The target is para-aminobenzoate synthase component II from Alphaproteobacteria, or possibly one domain of it. Its site spans strands, loops and helices, mixing hydrophobic and charged side chains.

Target sequence: MFILIDNYDSFTWNLWHFLSDLGARVEIIRNDAATADDIITRAPQGIIVSPGPGTPDDAGITIDLIRAAKGKIPLLGVCLGHQALAVAFGASIMRVDPPVHGKLSMVKRTYSNAVVTDIFANCPEDFPVTRYHSLVVDEATLPDELTVTARTAAGAIMGLSHCQAELHGVQFHPESIASVAGYRILGNFLKICGHDLPDEDTLAALETQILRLDQRFPDQMHA

The binder is a nanobody that starts as: QVQLVESGGGLVQAGGSLRLSCAASGFTFILAELAWYRQAPGKEREWVAAILEFFGTIRYADSVKGRFTISRDNAKNTVYLQMNSLKPEDTAVYYCNVREIGLDLKITEYWGQGTQVTVSA

Computed backbone of the complex, before any changes:
């Protein structure tokens, strides 16, 4: 059982669908429908934090939940959730001008030879991702506890992981068309949580569908 | 501009083999899926096999699994479909298909003109 914290994101159901395709049972809870202690007490196998509008400070329980999950429950933050991970440990957020609005970018892994806890395991060194965001983590404010795990060629932080806990974040959208490593990244997180993935034929079918998500989720591909 | 030209079709007896080729030109791919489809007389076009280029992930329709092999030669910009143990039910026009996504996330789909495969009893 997994919990997906919905930060009122228009595309939360894509993220739910990707996780469900990987065999995860996922309960969606809005960021204002429970307390962080309620979520921790439920003892889910893992927590996923959705994208969303605004800043991490406007995202209900999200920052409190990330702090409470440290050392207890694995957590993956996506877009806004990635930014909330950074804020939870003392980093600041800055505006990107112009904002990134529905763009494909190449991302390079910056974390060498990852072990079992690497959410980019079995991903190429370079891979394409879909980006939708007006905010990024201010690297100058990044605390020692957080390690940069991926960047664009221009150096923008695209991934973070906590150095001592299973707290991970990605600035990009693994649940979107053209994020061809999305099932691998989400699957790697689910494996960190002790979840058994579907067989190889099922995973291959899912990967070949990524370039056809416009046919599966037509309303969710509009920029 | 991407252009797709199929070749290698023809008449073959049941149990025989053919190798289809799709010559591709004008590629500027960021991400692409390369596929074969077929259309028998009076039927809808159906998917046969695909490669997701980035990972090399390959899938086959159940009706051809174990008999057909899709492959690509990057040096020649050519996609192949090796068809073994052919059956009369495989009779169709075979189409090469490319579906790509650009930097702006726009989807473009390309089709070849098709090549006829006829399998006699």
């Amino acid at each position: 059982m997994f919990i997906l914290i919905d930060n009122y994101d228009s595309f939360t159901w894509n993220l739910w669908h990707f996780l469900s395709d990987l065999g995860a049972r996922v309960e969606i809870i809005r960021n204002d429908a429970a307390t962080a202690d309620d979520i921790i007490t439920r003892a889910p196998q893992g927590i996923i934090v959705s994208p969303g509008p605004g800043t991490p400070d406007d995202a209900g329980i999200t920052i409190d939940l990330i702090r409470a999950a440290k050392g207890k429950i694995p957590l993956l933050g996506v877009c806004l959730g990635h930014q909330a991970l950074a804020v939870a440990f003392g980093a600041s957020i800055m505006r990107v001008d112009p904002p990134v609005h529905g763009k494909l970018s190449m991302v390079k892994r910056t974390y060498s030879n990852a072990v079992v806890t690497d959410i980019f395991a079995n991903c190429p060194e370079d891979f394409p991702v879909t980006r939708y965001h007006s905010l990024v983590v201010d690297e100058a404010t990044l605390p020692d506890e957080l390690t940069v795990t991926a960047r664009t060629a221009a150096g923008a932080i695209m991934g973070l992981s906590h150095c001592q806990a299973e707290l991970h974040g990605v600035q990009f959208h693994p649940e979107s068309i053209a994020s061809v490593a999305g099932y691998r990244i989400l699957g790697n997180f689910l494996k960190i949580c002790g979840h058994d993935l579907p067989d190889e034929d099922t995973l291959a079918a899912l990967e070949t569908q990524i370039l056809r998500l416009d046919q599966r989720f037509p309303d969710q591909m509009h920029a | 501009q991407v252009q797709l030209v199929e070749s290698g079709g023809g008449l073959v007896q049941a149990g025989g083999s053919l190798r289809l080729s799709c010559a591709a030109s004008g590629f500027t791919f960021i991400l692409a899926e390369l596929a074969w489809y077929r259309q028998a007389p009076g039927k809808e076009r159906e998917w046969v096999a695909a490669i997701l280029e980035f990972f090399g992930t390959i899938r086959y329709a159940d009706s051809v699994k174990g008999r057909f092999t899709i492959s690509r030669d990057n040096a020649k910009n050519t996609v192949y479909l090796q068809m073994n143990s052919l059956k009369p039910e495989d009779t169709a026009v075979y189409y090469c298909n490319v579906r790509e996504i650009g930097l702006d996330l726009k989807i473009t789909e390309y089709w070849g003109q098709g090549t006829q495969v006829t399998v006699s009893a």

Residues are numbered sequentially along each chain, without an antibody scheme. Every structure and outcome here is computed, and none is measured in a lab. Each candidate is made from, and compared with, the working design, the best so far. Substitutions always refer to the binder.

Q: In CDR1, Glu33 forms a salt bridge with target Arg212; in CDR2, Phe54 touches target Pro124, Phe127, Pro128 and Val180. True or false: Glu33Leu/Phe54Ile weakens predicted binding.

A: False; predicted binding strengthens, and this becomes the working design. Leu33 meets target Thr208, Leu211 and Arg212, while Ile54 keeps only Pro128. Nonpolar packing on the helix may outweigh the lost salt bridge, though neither substitution is tested alone.

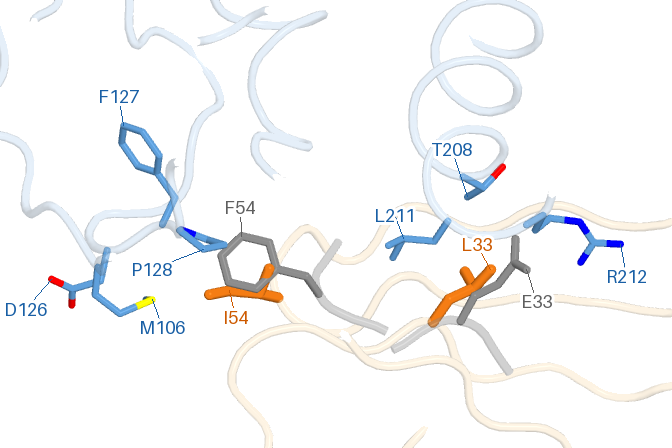
Glu33Leu/Phe54Ile near target Pro128, Leu211 and Arg212, with old side chains gray, new ones orange and target residues blue. The close-ups each come from a single predicted structure, whose polar contacts are dashed; the text follows the consensus of the predictions, so the two can differ.

Q: In CDR3, Leu103 shares a backbone hydrogen bond with target Leu104, and Leu105 touches target Gly102, Leu104 and Thr130. State whether Leu103Met/Leu105Phe is favourable or unfavourable for predicted binding.

A: Neither; it looks neutral and is not kept. Met103 rests against target Leu104 without the hydrogen bond, while Phe105 adds target Lys103 and Ala178. Gains and losses may cancel.

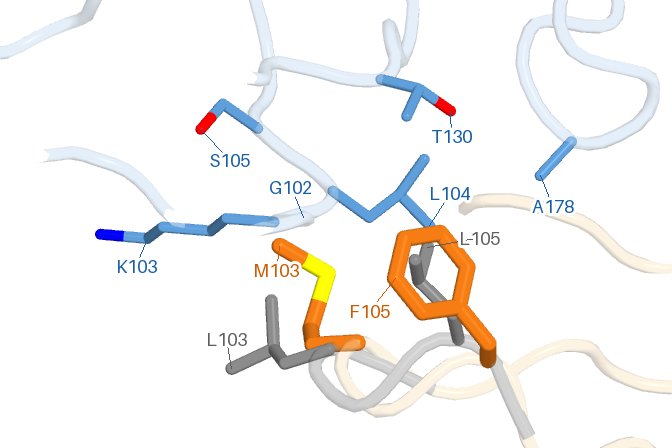
Leu103Met/Leu105Phe beside target Lys103, Leu104, Thr130 and Ala178.

Q: Ile30 in CDR1 lies against target Met106. Can Ile30Arg be regarded as beneficial for modelled engagement?

A: No, it is predicted to be inconsequential, so Ile30 stays. Arg30 forms a salt bridge with target Asp126, apparently an even trade for the hydrophobic contact.

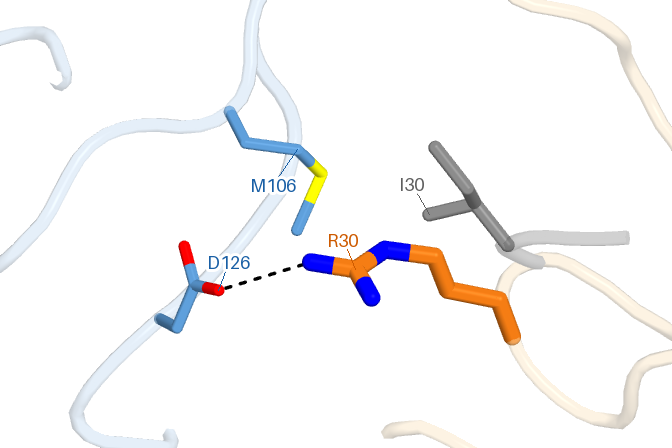
Ile30Arg with target Met106 and Asp126, the old binder overlaid on the new pose.

Q: Arg59 in CDR2 touches target Ala204, Ala205 and Thr208. In CDR3, Ile101 touches target Ala178 and Leu211, and Leu103 bonds to the target's Leu104 backbone. Is predicted binding diminished in the Arg59His/Ile101Leu/Leu103Ser candidate?

A: No; predicted binding is enhanced, and all three carry forward. His59 hydrogen-bonds to target Asp201 while retaining both alanines, and Leu101 turns to target Leu104. Ser103 keeps the backbone bond, which needs no particular side chain. The credit cannot be divided.

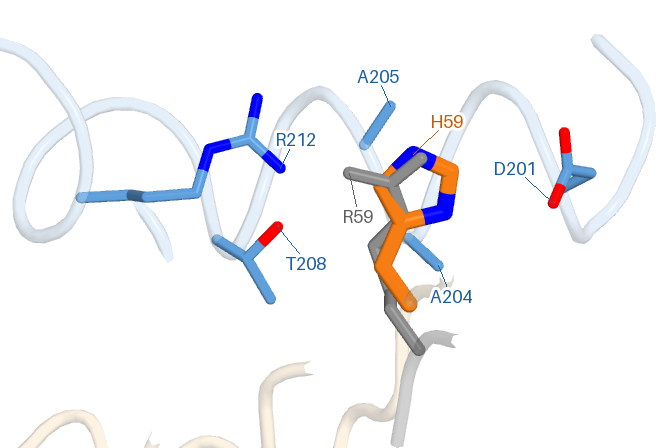
Arg59His beside target Asp201, Ala204, Ala205 and Thr208.

Q: Phe55 in CDR2 sits among target Pro124, Val180, Ala181 and Arg184. Choose one label for the predicted effect of Phe55Met: beneficial, detrimental, or neutral.

A: Beneficial in the model, and Met55 joins the working design. It touches the same residues, so the contacts do not explain the gain. A flexible chain may fit this largely nonpolar patch better than a rigid ring.

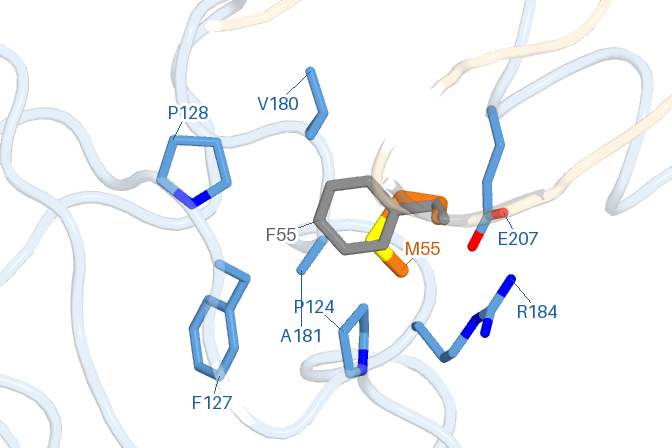
Phe55Met among target Pro124, Val180, Ala181 and Arg184.

Q: Ala32 in CDR1 grazes target Leu211, and binder His59 now lies along target Ala204, Ala205 and Thr208. True or false: Ala32Val/His59Tyr weakens predicted binding.

A: True, it is predicted to be weaker and is dropped. Val32 finds no consistent partner, and Tyr59 loses target Thr208. Either larger side chain might fit less comfortably.

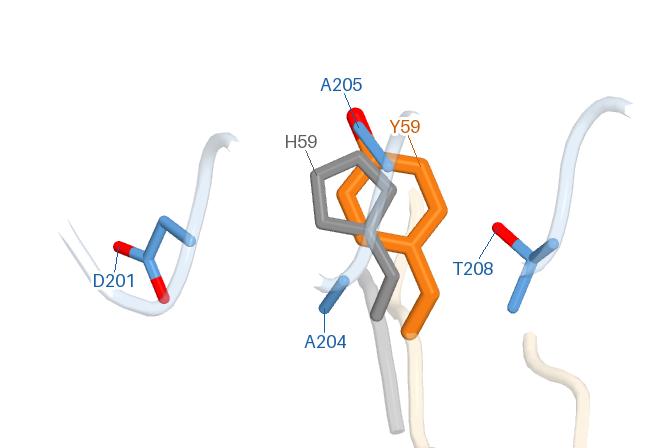
His59Tyr beside target Ala204, Ala205 and Thr208.

Q: In CDR3, Arg99 hydrogen-bonds to the target's Leu211 backbone and touches its Arg212, while Leu101 contacts target Leu104 and Ala178. State whether Arg99Trp/Leu101Asn is favourable or unfavourable for predicted binding.

A: Strongly unfavourable in the model, and neither is kept. The binder cannot be placed reliably, so new contacts are unknown. Tryptophan may be too bulky, or asparagine too polar for its nonpolar neighbours.

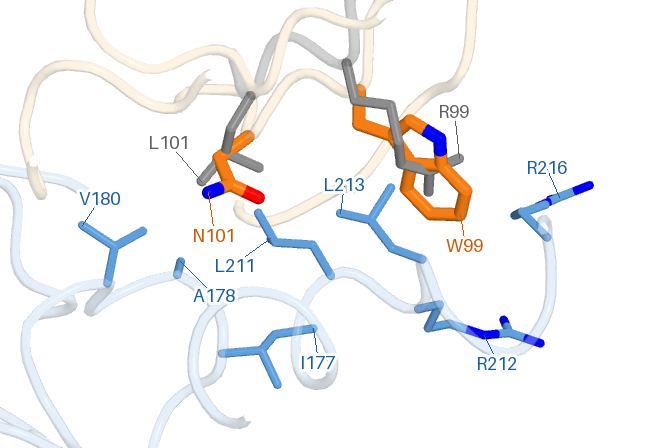
Arg99Trp/Leu101Asn with target Ala178, Leu211 and Arg212.

Q: Binder Leu33 contacts target Thr208, Leu211 and Arg212, and binder His59 contacts target Ala204, Ala205 and Thr208. Can Leu33Glu/His59Arg be regarded as beneficial for modelled engagement?

A: No, it is predicted to be detrimental, and the working design stands. Glu33 regains its salt bridge with target Arg212, to which binder Tyr37 and Asn97 also hydrogen-bond, and Arg59 bonds to target Thr208. These polar links may not repay the lost packing, especially with binder Arg99 now near the like charge of Arg212.

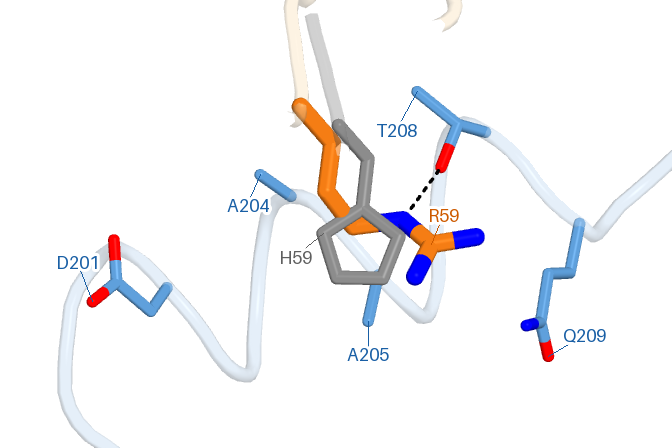
His59Arg alongside target Ala204, Ala205 and Thr208.

Q: In CDR2, Leu52 touches target Val180 and Glu207, and Ile54 touches target Met106, Phe127 and Pro128; binder Leu105 meets target Gly102 and Leu104. Is predicted binding diminished in the Leu52Tyr/Ile54Leu/Leu105Tyr candidate?

A: Yes, predicted binding is greatly diminished, and the candidate is discarded. No dependable arrangement emerges. The tyrosines may crowd the interface, but no single substitution can be blamed.

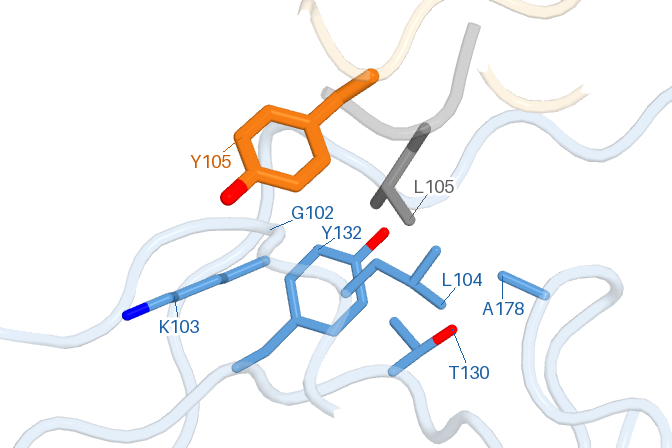
Leu105Tyr, overlaid on the earlier pose, near target Gly102, Leu104 and Tyr132.

Q: Binder Leu33 rests on target Thr208, Leu211 and Arg212, and binder Leu105 on target Gly102 and Leu104. Choose one label for the predicted effect of Leu33Phe/Leu105Trp: beneficial, detrimental, or neutral.

A: Severely detrimental in the model, so both leucines stay. The complex is too uncertain to read contacts from. One or both rings may exceed the available room.

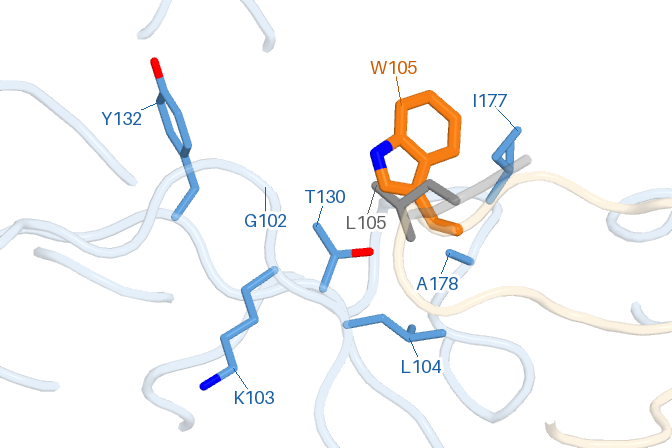
Leu105Trp near target Gly102, Leu104, Thr130 and Tyr132.

Q: Binder Arg99 bonds to the target's Leu211 backbone and leans on its Arg212, while binder Ser103 pairs with the backbone of target Leu104. True or false: Arg99Phe/Ser103Arg weakens predicted binding.

A: False; predicted binding strengthens, and both are adopted. Phe99 lies against target Leu211 and Arg212, Arg103 preserves the backbone bond, and framework Tyr37 gains a hydrogen bond to Arg212. Removing a positive charge beside that arginine plausibly helps, though Arg103 may also contribute.

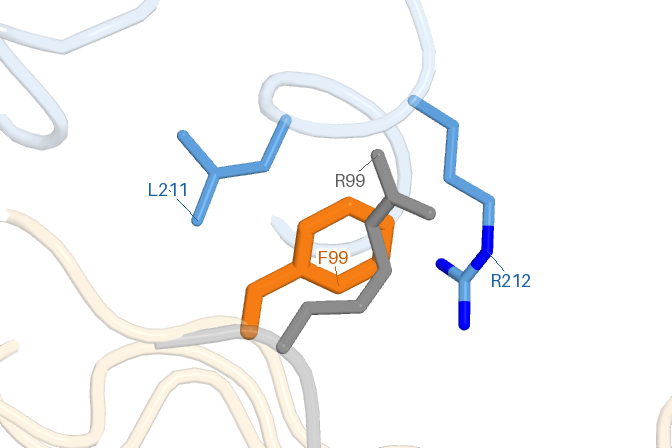
Arg99Phe beside target Leu211 and Arg212.

Q: In CDR2, Thr57 hydrogen-bonds to target Arg184 and Glu207 and touches Ala204 and Thr208; binder His59 covers target Ala204, Ala205 and Thr208. State whether Thr57Ser/His59Arg is favourable or unfavourable for predicted binding.

A: Highly unfavourable in the model, and it is set aside. The binder docks differently: Ser57 has no stable contact, while Arg59 reaches target Asp214, Phe217 and Asp219, forming a salt bridge with Asp214. Threonine's methyl group, the histidine ring or both may help seat CDR2.

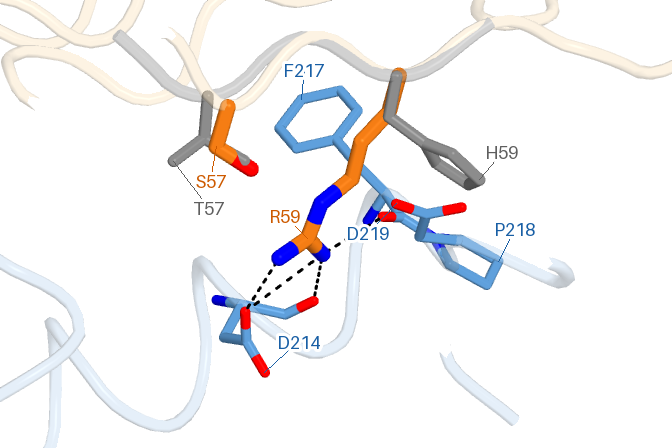
Thr57Ser/His59Arg with target Asp214, Phe217 and Asp219, the old binder overlaid on the new pose.

Q: In CDR2, Ile54 contacts target Phe127 and Pro128, while Ile58 only brushes target Ala204 and Thr208. Can Ile54Ser/Ile58Phe be regarded as beneficial for modelled engagement?

A: No, it is predicted to be very detrimental, and both isoleucines remain. With no trustworthy placement, the cause is uncertain: serine may give up hydrophobic packing, or phenylalanine may distort the loop.

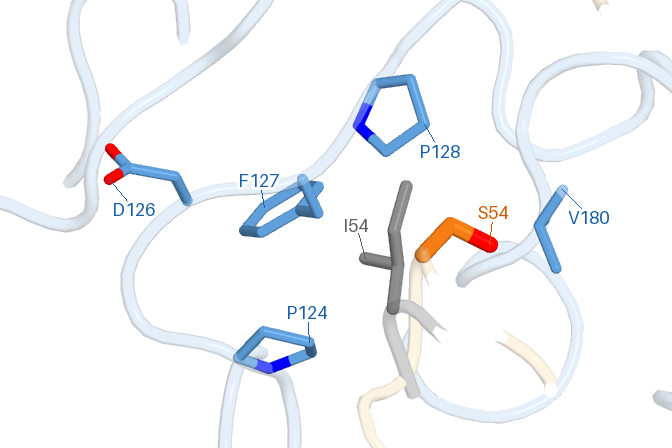
Ile54Ser near target Phe127, Pro128 and Val180.

Q: Binder Ile30 touches target Pro128; binder Met55 touches target Cys123, Pro124, Val180, Ala181 and Arg184; binder His59 touches target Ala204, Ala205 and Thr208. Is predicted binding diminished in the Ile30Arg/Met55Phe/His59Arg candidate?

A: Yes, predicted binding falls sharply, and none is kept. The binder shifts: Arg30 forms a salt bridge with target Asp126, but Phe55 loses target Cys123 and Arg59 retains only target Ala205. Packing on target Ile177, Thr208 and Leu211 also thins, suggesting that the combination unsettles the wider interface.

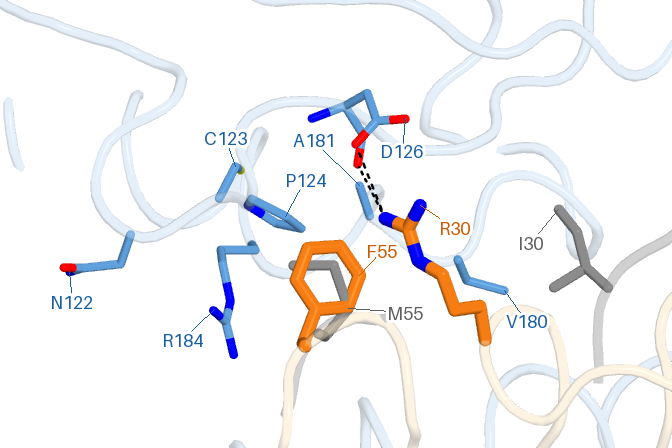
Ile30Arg/Met55Phe near target Cys123, Pro124, Asp126 and Val180.

The best design overall carries Glu33Leu/Phe54Ile/Phe55Met/Arg59His/Arg99Phe/Ile101Leu/Leu103Arg. It is predicted to bind far better than the start, with a confidently modelled interface.

Final sequence: QVQLVESGGGLVQAGGSLRLSCAASGFTFILALLAWYRQAPGKEREWVAAILEIMGTIHYADSVKGRFTISRDNAKNTVYLQMNSLKPEDTAVYYCNVFELGRDLKITEYWGQGTQVTVSA

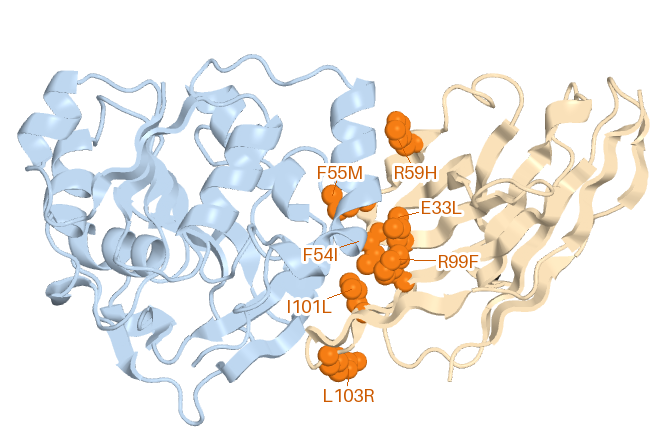
The final complex, with the target pale blue, the binder pale orange and side chains that differ from the start as orange spheres.

The predictions favour moderately sized nonpolar side chains across this site. The clearest case is binder Met55 against target Pro124, Val180, Ala181 and Arg184, the only gain traced to one substitution. Combined changes support Leu33 and Phe99 around target Leu211, Ile54 on target Phe127 and Pro128, and Leu101 and Leu105 around target Leu104.

They also favour a few polar anchors: Thr57 bonding to target Arg184 and Glu207, Tyr37 bonding to target Arg212, and compact His59 along the helix at target Ala204 and Ala205. Binder position 103 works through its backbone, which bonds to target Leu104 with leucine, serine or arginine in place.

The predictions discourage arginine or tyrosine at binder position 59, serine at 54 or 57, asparagine at 101, rings at 33, 52 or 58, tryptophan at 99, and tyrosine or tryptophan at 105, although each appears only alongside other substitutions. No candidate that trades hydrophobic packing for a salt bridge improves predicted binding.